# Changes to a minibinder against a TLC domain-containing protein

The target is a TLC domain-containing protein from Microascaceae, or possibly one domain of it.

Target sequence: MLSPTTPFLLHAFVEPLAASSFILSPASQIPNPDRESALLSHLLGGALLHSSFTALIFFFRPLEQWDATGRCAALAFAFWHLWPCYRALVRLSLKETKGTDREKTLGGPISHLGVHGLFISLFVWSAMQ

Starting binder sequence: DDFDFDLSDDDDFARFVSDILDDLDEIAQLAQDGDIDNALRLFFDLMFDVQAAAFYGGDSGDGGSPAGIFANILLNY

Here is the predicted structure of the unmutated complex.
């Protein structure tokens, strides 16, 4: 059943999976990473884990207490997902449809744009509740 | 159209996705009922199951099983 807290559960479920690639396999996310870009990849993975824990906290807030704080949090998480959309759009505009081997077989900027666009839509919907 | 994600034998893919959705619904119900401990247990169990599918069911062992394909999509940002 879809509730205003549901997008927070989805974020908390999906984003740690992405975080593991940034931390354990930066080459999955950054073609030909050098040392500095790999460190930034690790840092972003940590930020993804932080946002996932925060989302889980908001998911467990009682639905009866859905309020302006929850709506503002939803907008903040919608804003979070704007940035992967930006990355996907830049990559599409540069015609970077090839990347790591995983990107070539399982997705790429189009699938990333779809997933994060969906998150934006869901979090905006939650903010409107 | 790339048909590497050939849905002609998609019973396993559909089942894997359906199982994830069922678990997410159960997690939400447990949270709504105030059973935080069991909601968290199921949440982490589900997360570990999907992560395992991504690493064991990917290109190495299961050769692109539907579960491994779906899990690897979730690993991309």
């Amino acid at each position: 059943m879809l509730s205003p807290t549901t997008p927070f559960l989805l974020h908390a479920f999906v984003e740690p999976l992405a975080a593991s690639s940034f931390i354990l396999s930066p080459a999955s996310q950054i073609p030909n990473p050098d040392r500095e870009s790999a460190l930034l990849s690790h840092l972003l993975g940590g930020a993804l884990l932080h946002s996932s824990f925060t989302a889980l906290i908001f998911f467990f807030r009682p639905l009866e207490q859905w309020d302006a704080t929850g709506r503002c949090a939803a907008l903040a998480f919608a804003f979070w997902h704007l940035w992967p959309c930006y990355r996907a759009l830049v990559r599409l505009s540069l015609k970077e449809t090839k990347g790591t081997d995983r990107e070539k077989t399982l997705g790429g900027p189009i699938s990333h744009l779809g997933v994060h666009g969906l998150f934006i839509s869901l979090f905006v919907w939650s903010a409107m509740q | 159209d790339d048909f590497d994600f050939d849905l002609s034998d998609d019973d396993d893919f559909a089942r894997f996705v359906s199982d994830i959705l069922d678990d997410l619904d159960e997690i939400a119900q447990l949270a709504q009922d105030g059973d935080i401990d069991n909601a968290l247990r199921l949440f982490f169990d589900l997360m570990f199951d999907v992560q395992a599918a991504a690493f064991y069911g990917g290109d190495s062992g299961d050769g692109g099983s539907p579960a491994g394909i779906f899990a690897n999509i979730l690993l991309n940002y």

All structures and binding effects described here are computed predictions, not experimental findings.

## F43D

With F43D in place, the binder is predicted to underperform the parent, meaning the best design so far. Phe43, in the binder's third helix, rests against target Leu9, Ala12, Phe13 and Leu56. The mutant cannot be placed reliably, plausibly because aspartate brings a charge to this nonpolar patch.

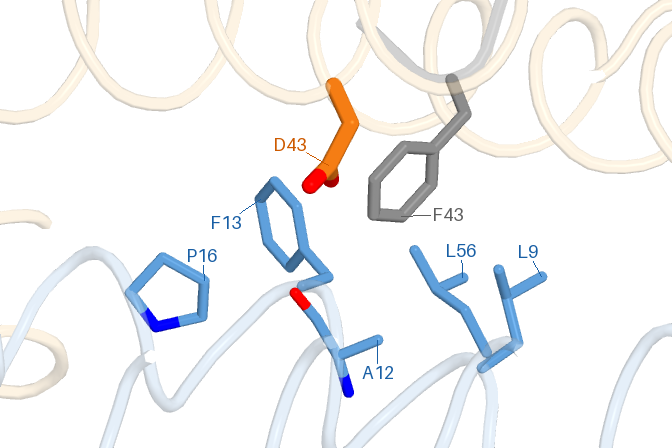
F43D near target Leu9, Ala12, Phe13 and Leu56, with the old side chain gray, the new orange and target residues blue. In every panel, a dashed line is a polar contact in that particular model; the text counts only contacts that most of the models share.

## I36L and L40I

Predicted binding by the I36L/L40I mutant trails that of the parent. Both original residues meet target Phe60 from the third helix, and the mutant has no dependable bound structure. The changes preserve hydrophobicity, so shape probably matters, though either could be responsible.

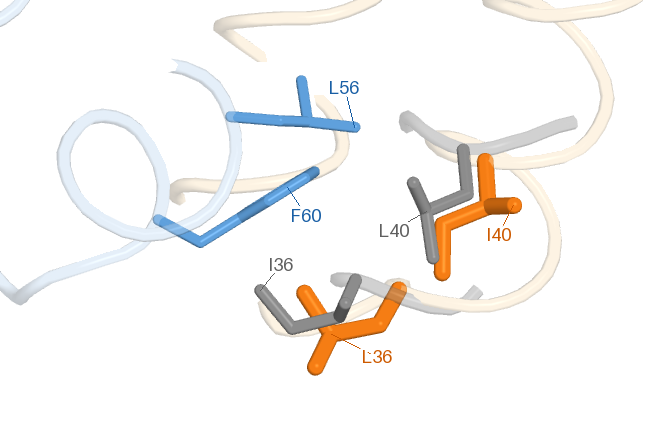
I36L and L40I beside target Leu56 and Phe60.

## L75S

The L75S change lowers the binder's predicted affinity. In the fourth helix, Leu75 lies against target Leu17 while its backbone hydrogen-bonds to Ser21 and Gln29. The mutant's placement is uncertain; serine retains those backbone groups, suggesting that the leucine side chain helps position them.

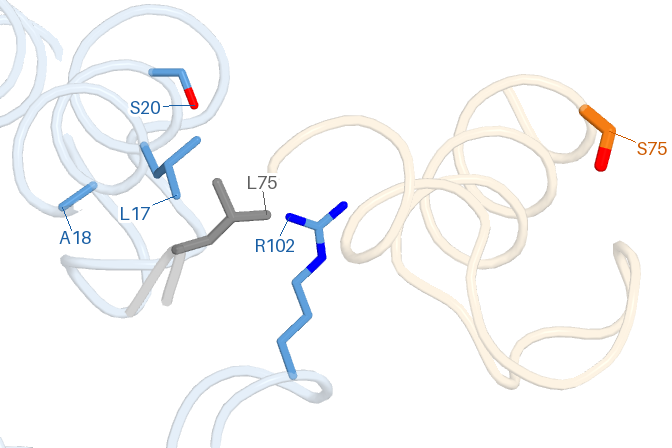
L75S, laid onto the parent's pose, near target Leu17, Ala18 and Ser20.

## F43M and M47Y

With F43M and M47Y, the binder is expected to underperform the parent. The pair removes the ring from the patch around target Phe13 and adds one where binder Met47 touches target Pro16. No convincing complex emerges, and the two effects cannot be separated.

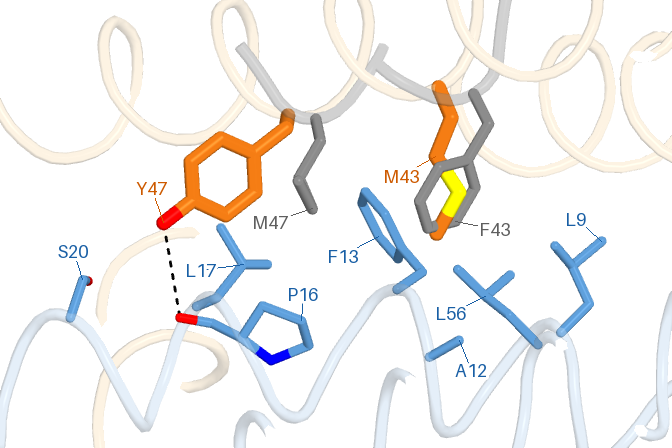
F43M and M47Y near target Leu9, Phe13, Pro16 and Leu17.

## A31G

Computed binding by the A31G mutant falls short of the parent's. Ala31, in the second helix, fits against target Phe59 and Phe60. Glycine removes that methyl group and tends to loosen helices, either of which could explain why the mutant finds no reliable pose.

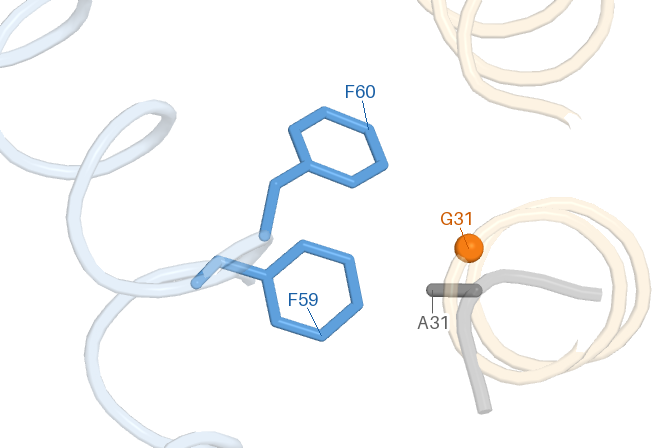
A31G beside target Phe59 and Phe60.

## F43Y and L46G

Together, F43Y and L46G leave predicted affinity about the same, and the parent is retained. Tyr43 loses target Leu9 but keeps Ala12, Phe13 and Leu56, adding a hydrogen bond to the Ala12 backbone. Gly46 only grazes target Phe13, which leucine pressed against. Keeping a ring at 43 may preserve the fit, although gains and losses could be cancelling.

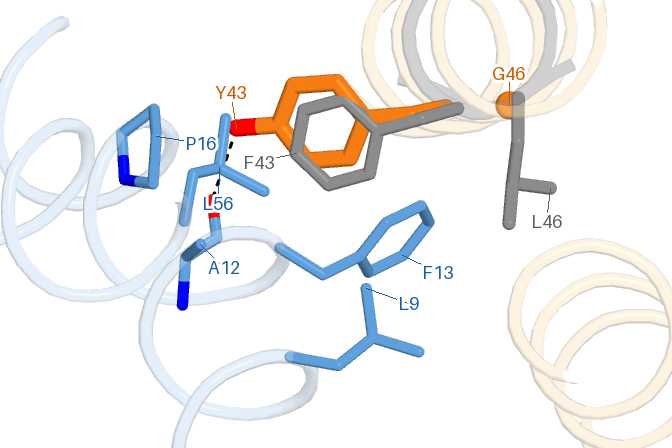
F43Y and L46G near target Leu9, Ala12, Phe13 and Leu56.

## F43S

Carrying F43S, the binder is predicted to underperform the parent. Serine is too small to span target Leu9, Ala12, Phe13 and Leu56, and the bound arrangement becomes uncertain. Since serine is neutral, charge is unlikely to be the whole explanation for F43D.

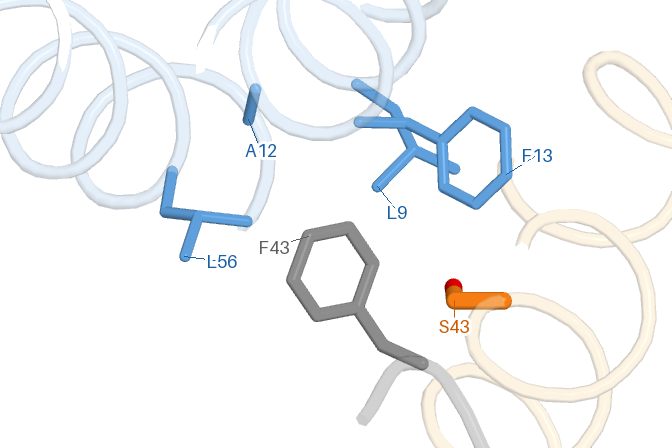
F43S near target Leu9, Ala12, Phe13 and Leu56.

## L40F

Modelled binding by the L40F mutant is weaker than the parent's. Leucine's contact with target Phe60 gives way to no trustworthy pose. A rigid ring may not fit here, and this result, like the earlier pair containing L40I, is consistent with a preference for leucine's shape.

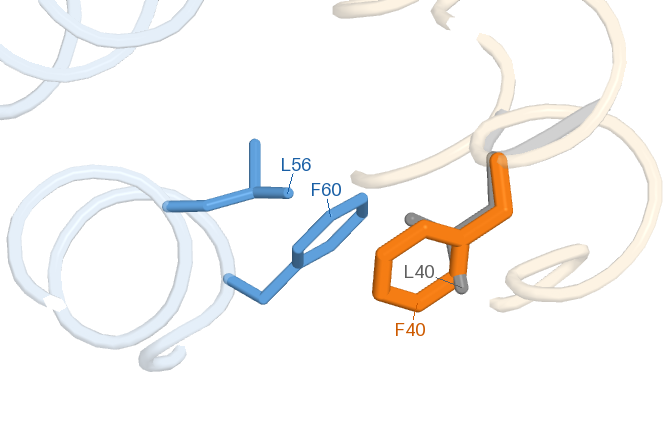
L40F beside target Leu56 and Phe60.

## M47L

The M47L change increases predicted affinity, and this mutant becomes the parent. Methionine touches only target Pro16, whereas leucine reaches Phe13, Pro16 and Leu17. Its branched end seems to fill this nonpolar surface better, even though binder Leu74 loses contact with target Leu17.

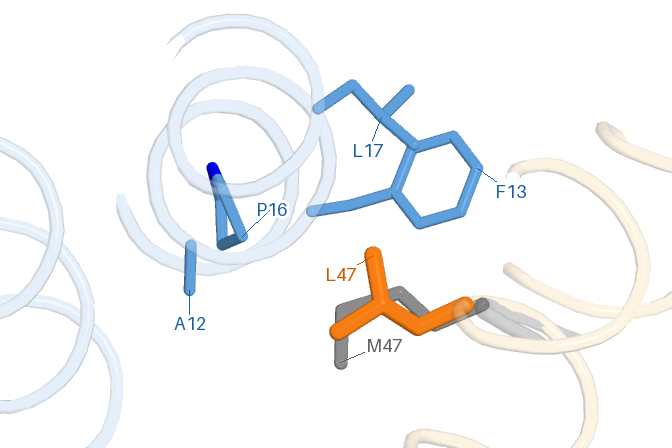
M47L near target Phe13, Pro16 and Leu17.

## Y77Q

With Y77Q in place, the binder is expected to underperform the parent. In this parent's model, the C-terminal Tyr77 only brushes target Gln29, Arg87 and His112. Gln77 rests on His112 and hydrogen-bonds through its backbone to Arg87 and His112, while binder Leu74 regains target Leu17. These added contacts do not explain the decline.

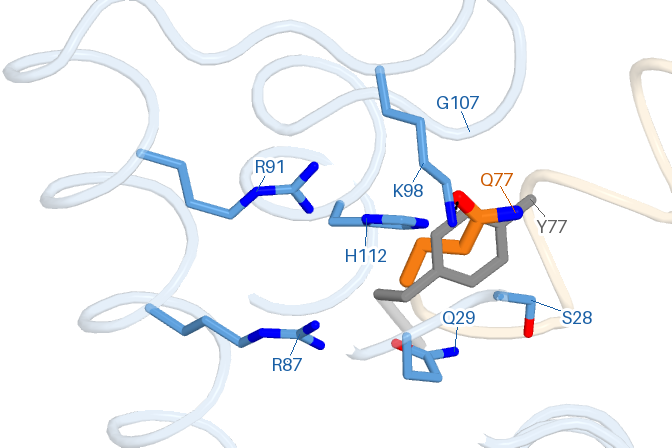
Y77Q near target Gln29, Arg87 and His112.

## G58R

Predicted binding by the G58R mutant surpasses the parent's, so the change is carried forward. Gly58, in the third helix, has no stable target contact, but arginine reaches far enough to hydrogen-bond to target Ser25. Binder Asn72 also gains target Gly107, and binder Leu74 gains Leu17 and a backbone hydrogen bond to Ala18, while binder Leu75 leaves Leu17. The benefit may partly reflect this resettling of the fourth helix.

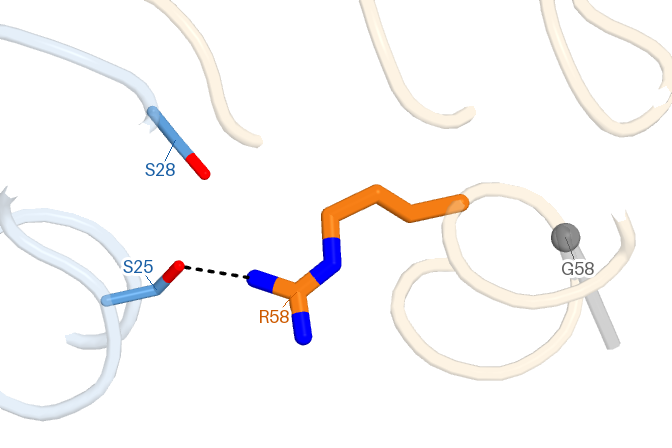
G58R near target Ser25 and Ser28, with the old binder laid onto the new pose.

## I36V and N72D

The I36V and N72D changes make little difference to computed affinity and are not kept. The smaller Val36 still reaches target Phe60. Asp72 stays against target Gly107 but trades a backbone hydrogen bond to His112 for a salt bridge with Arg102, an exchange that may be roughly even.

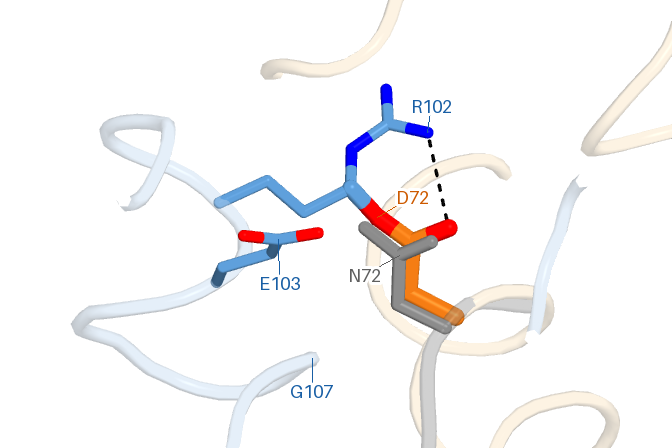
N72D near target Arg102, Glu103 and Gly107.

## D10H and Y77M

With D10H and Y77M, the binder is predicted to match the parent, which stays. Neither residue at loop position 10 contacts the target steadily. In the current parent, Tyr77 sits among target Glu15, Ala18, Phe22, Leu48, Pro84 and His116, hydrogen-bonding to Glu15 and Trp80 and, through its backbone, to Gln29 and His116.

Met77 gives up those bonds and lies against target Val14, His112, Val115 and His116. Binder Ile73 gains target Ser111, while binder Asn76 loses its backbone bond to His112. Alternative nonpolar packing may compensate for the ring.

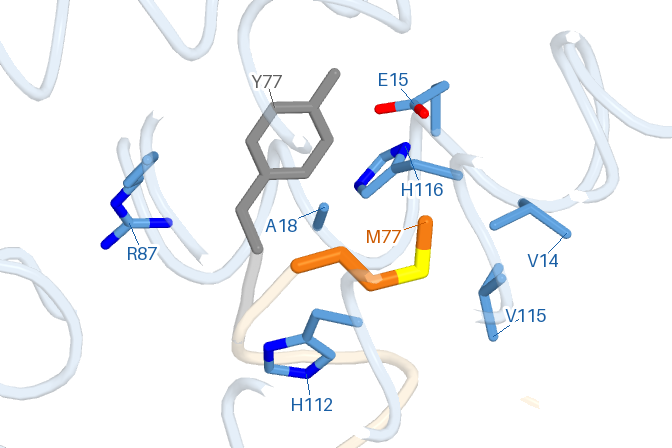
Y77M near target Val14, Glu15, His112, Val115 and His116.

## A28E and F55I

Modelled binding by the A28E/F55I mutant exceeds the parent's, and both changes are kept. In the second helix, Ala28 scarcely reaches target Leu9 and Phe59; glutamate lies against Thr6 and Phe59 and hydrogen-bonds to the hydroxyl-bearing Ser3 and Thr6. Ile55 forfeits phenylalanine's contact with target Ser20, while binder Ile73 and Leu75 gain target Ser111 and Leu17, respectively. Glu28 is a plausible contributor, but neither change is tested alone.

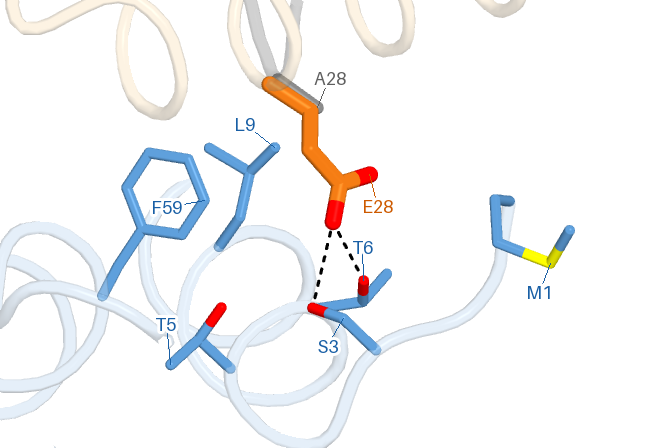
A28E near target Ser3, Thr6, Leu9 and Phe59.

## F13V and G63P

The F13V and G63P changes raise predicted affinity, giving a new parent. Binder position 13 has no consistent target contact before or after. In a binder loop, Gly63 grazes target Glu103 and Pro63 grazes Thr105, while binder Leu74 loses its backbone bond to target Ala18. The contacts do not account for the gain, though proline might stiffen the loop.

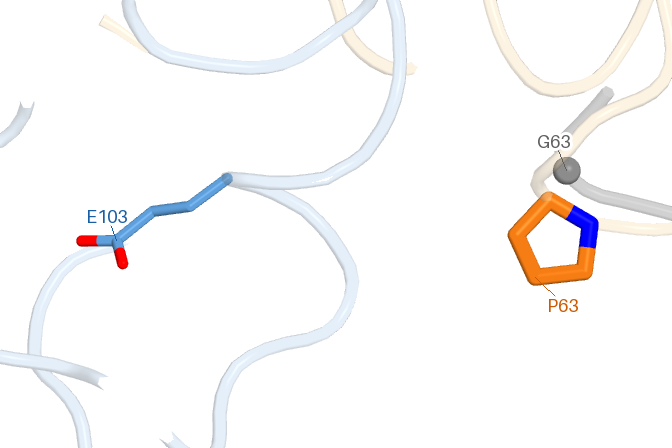
G63P near target Glu103.

## I36V and A54L

With I36V and A54L, the binder is expected to perform much like the parent, and neither is adopted. Val36 again meets target Phe60. Leu54 reaches target Leu17, where alanine makes no lasting contact, but binder Tyr77 loses its backbone bond to target His116. The extra packing brings no evident net benefit.

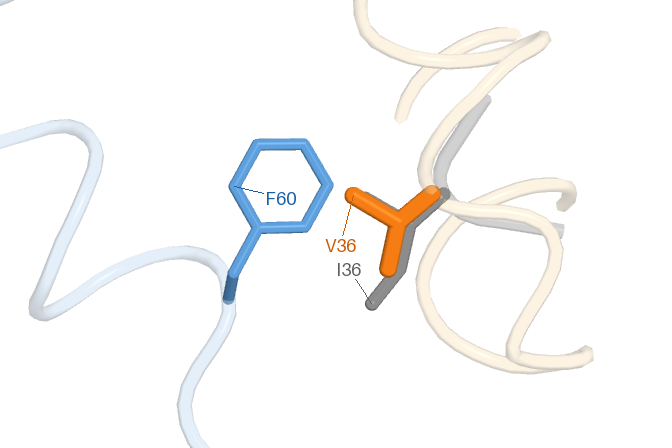
I36V beside target Phe60.

## F43I

Predicted binding by the F43I mutant trails that of the parent. Isoleucine keeps target Leu9 and gains Phe60, but loses Ala12, Phe13 and Leu56; binder Tyr77 also loses its backbone bond to target His116. Hydrophobicity alone appears insufficient, since only a mutant retaining an aromatic ring at 43 keeps pace with its parent.

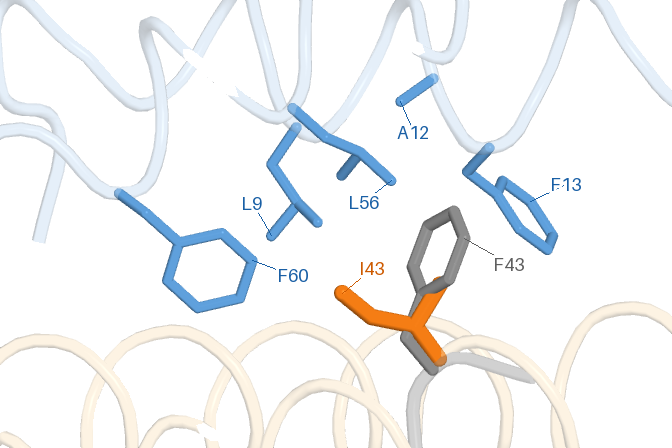
F43I near target Leu9, Ala12, Phe13, Leu56 and Phe60.

## What the predictions favor

The best design carries F13V, A28E, M47L, F55I, G58R and G63P. It is predicted to bind far better than the starting binder, with a confidently modelled interface.

Final binder sequence: DDFDFDLSDDDDVARFVSDILDDLDEIEQLAQDGDIDNALRLFFDLLFDVQAAAIYGRDSGDPGSPAGIFANILLNY

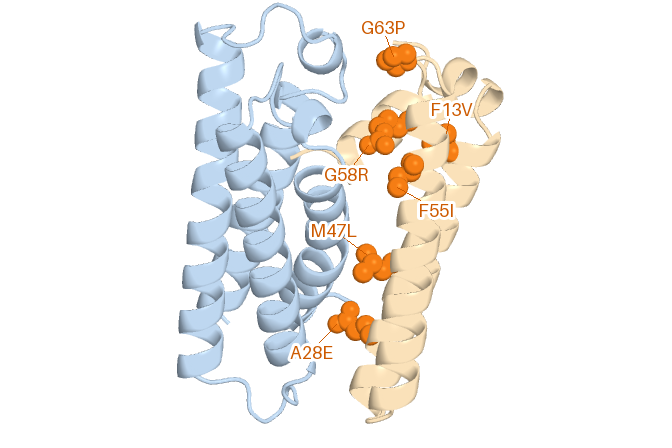
The final complex, with the target pale blue, the binder pale orange and side chains differing from the start as orange spheres.

The predictions favor closely fitted nonpolar side chains over target Leu9, Phe13, Pro16, Leu17, Leu56, Phe59 and Phe60. On the binder, this means an aromatic ring at 43, leucine at 40 and 47, alanine at 31, and isoleucine or valine at 36. Binder Ile20, Leu24, Ile27 and Val50 also line this surface but are untested.

At the edge, Glu28 supplies hydrogen bonds to target Ser3 and Thr6, although its gain comes paired with F55I. Arginine is favored at 58, even though its Ser25 bond is absent from the final model, and Val13 and Pro63 are favored only as a pair. The binder's C-terminus forms a second contact region, favoring leucine at 75 and tyrosine, or perhaps methionine, at 77.

The predictions argue against aspartate, serine or isoleucine at 43, phenylalanine at 40, glycine at 31, serine at 75 and glutamine at 77, and against the pairs I36L/L40I and F43M/M47Y.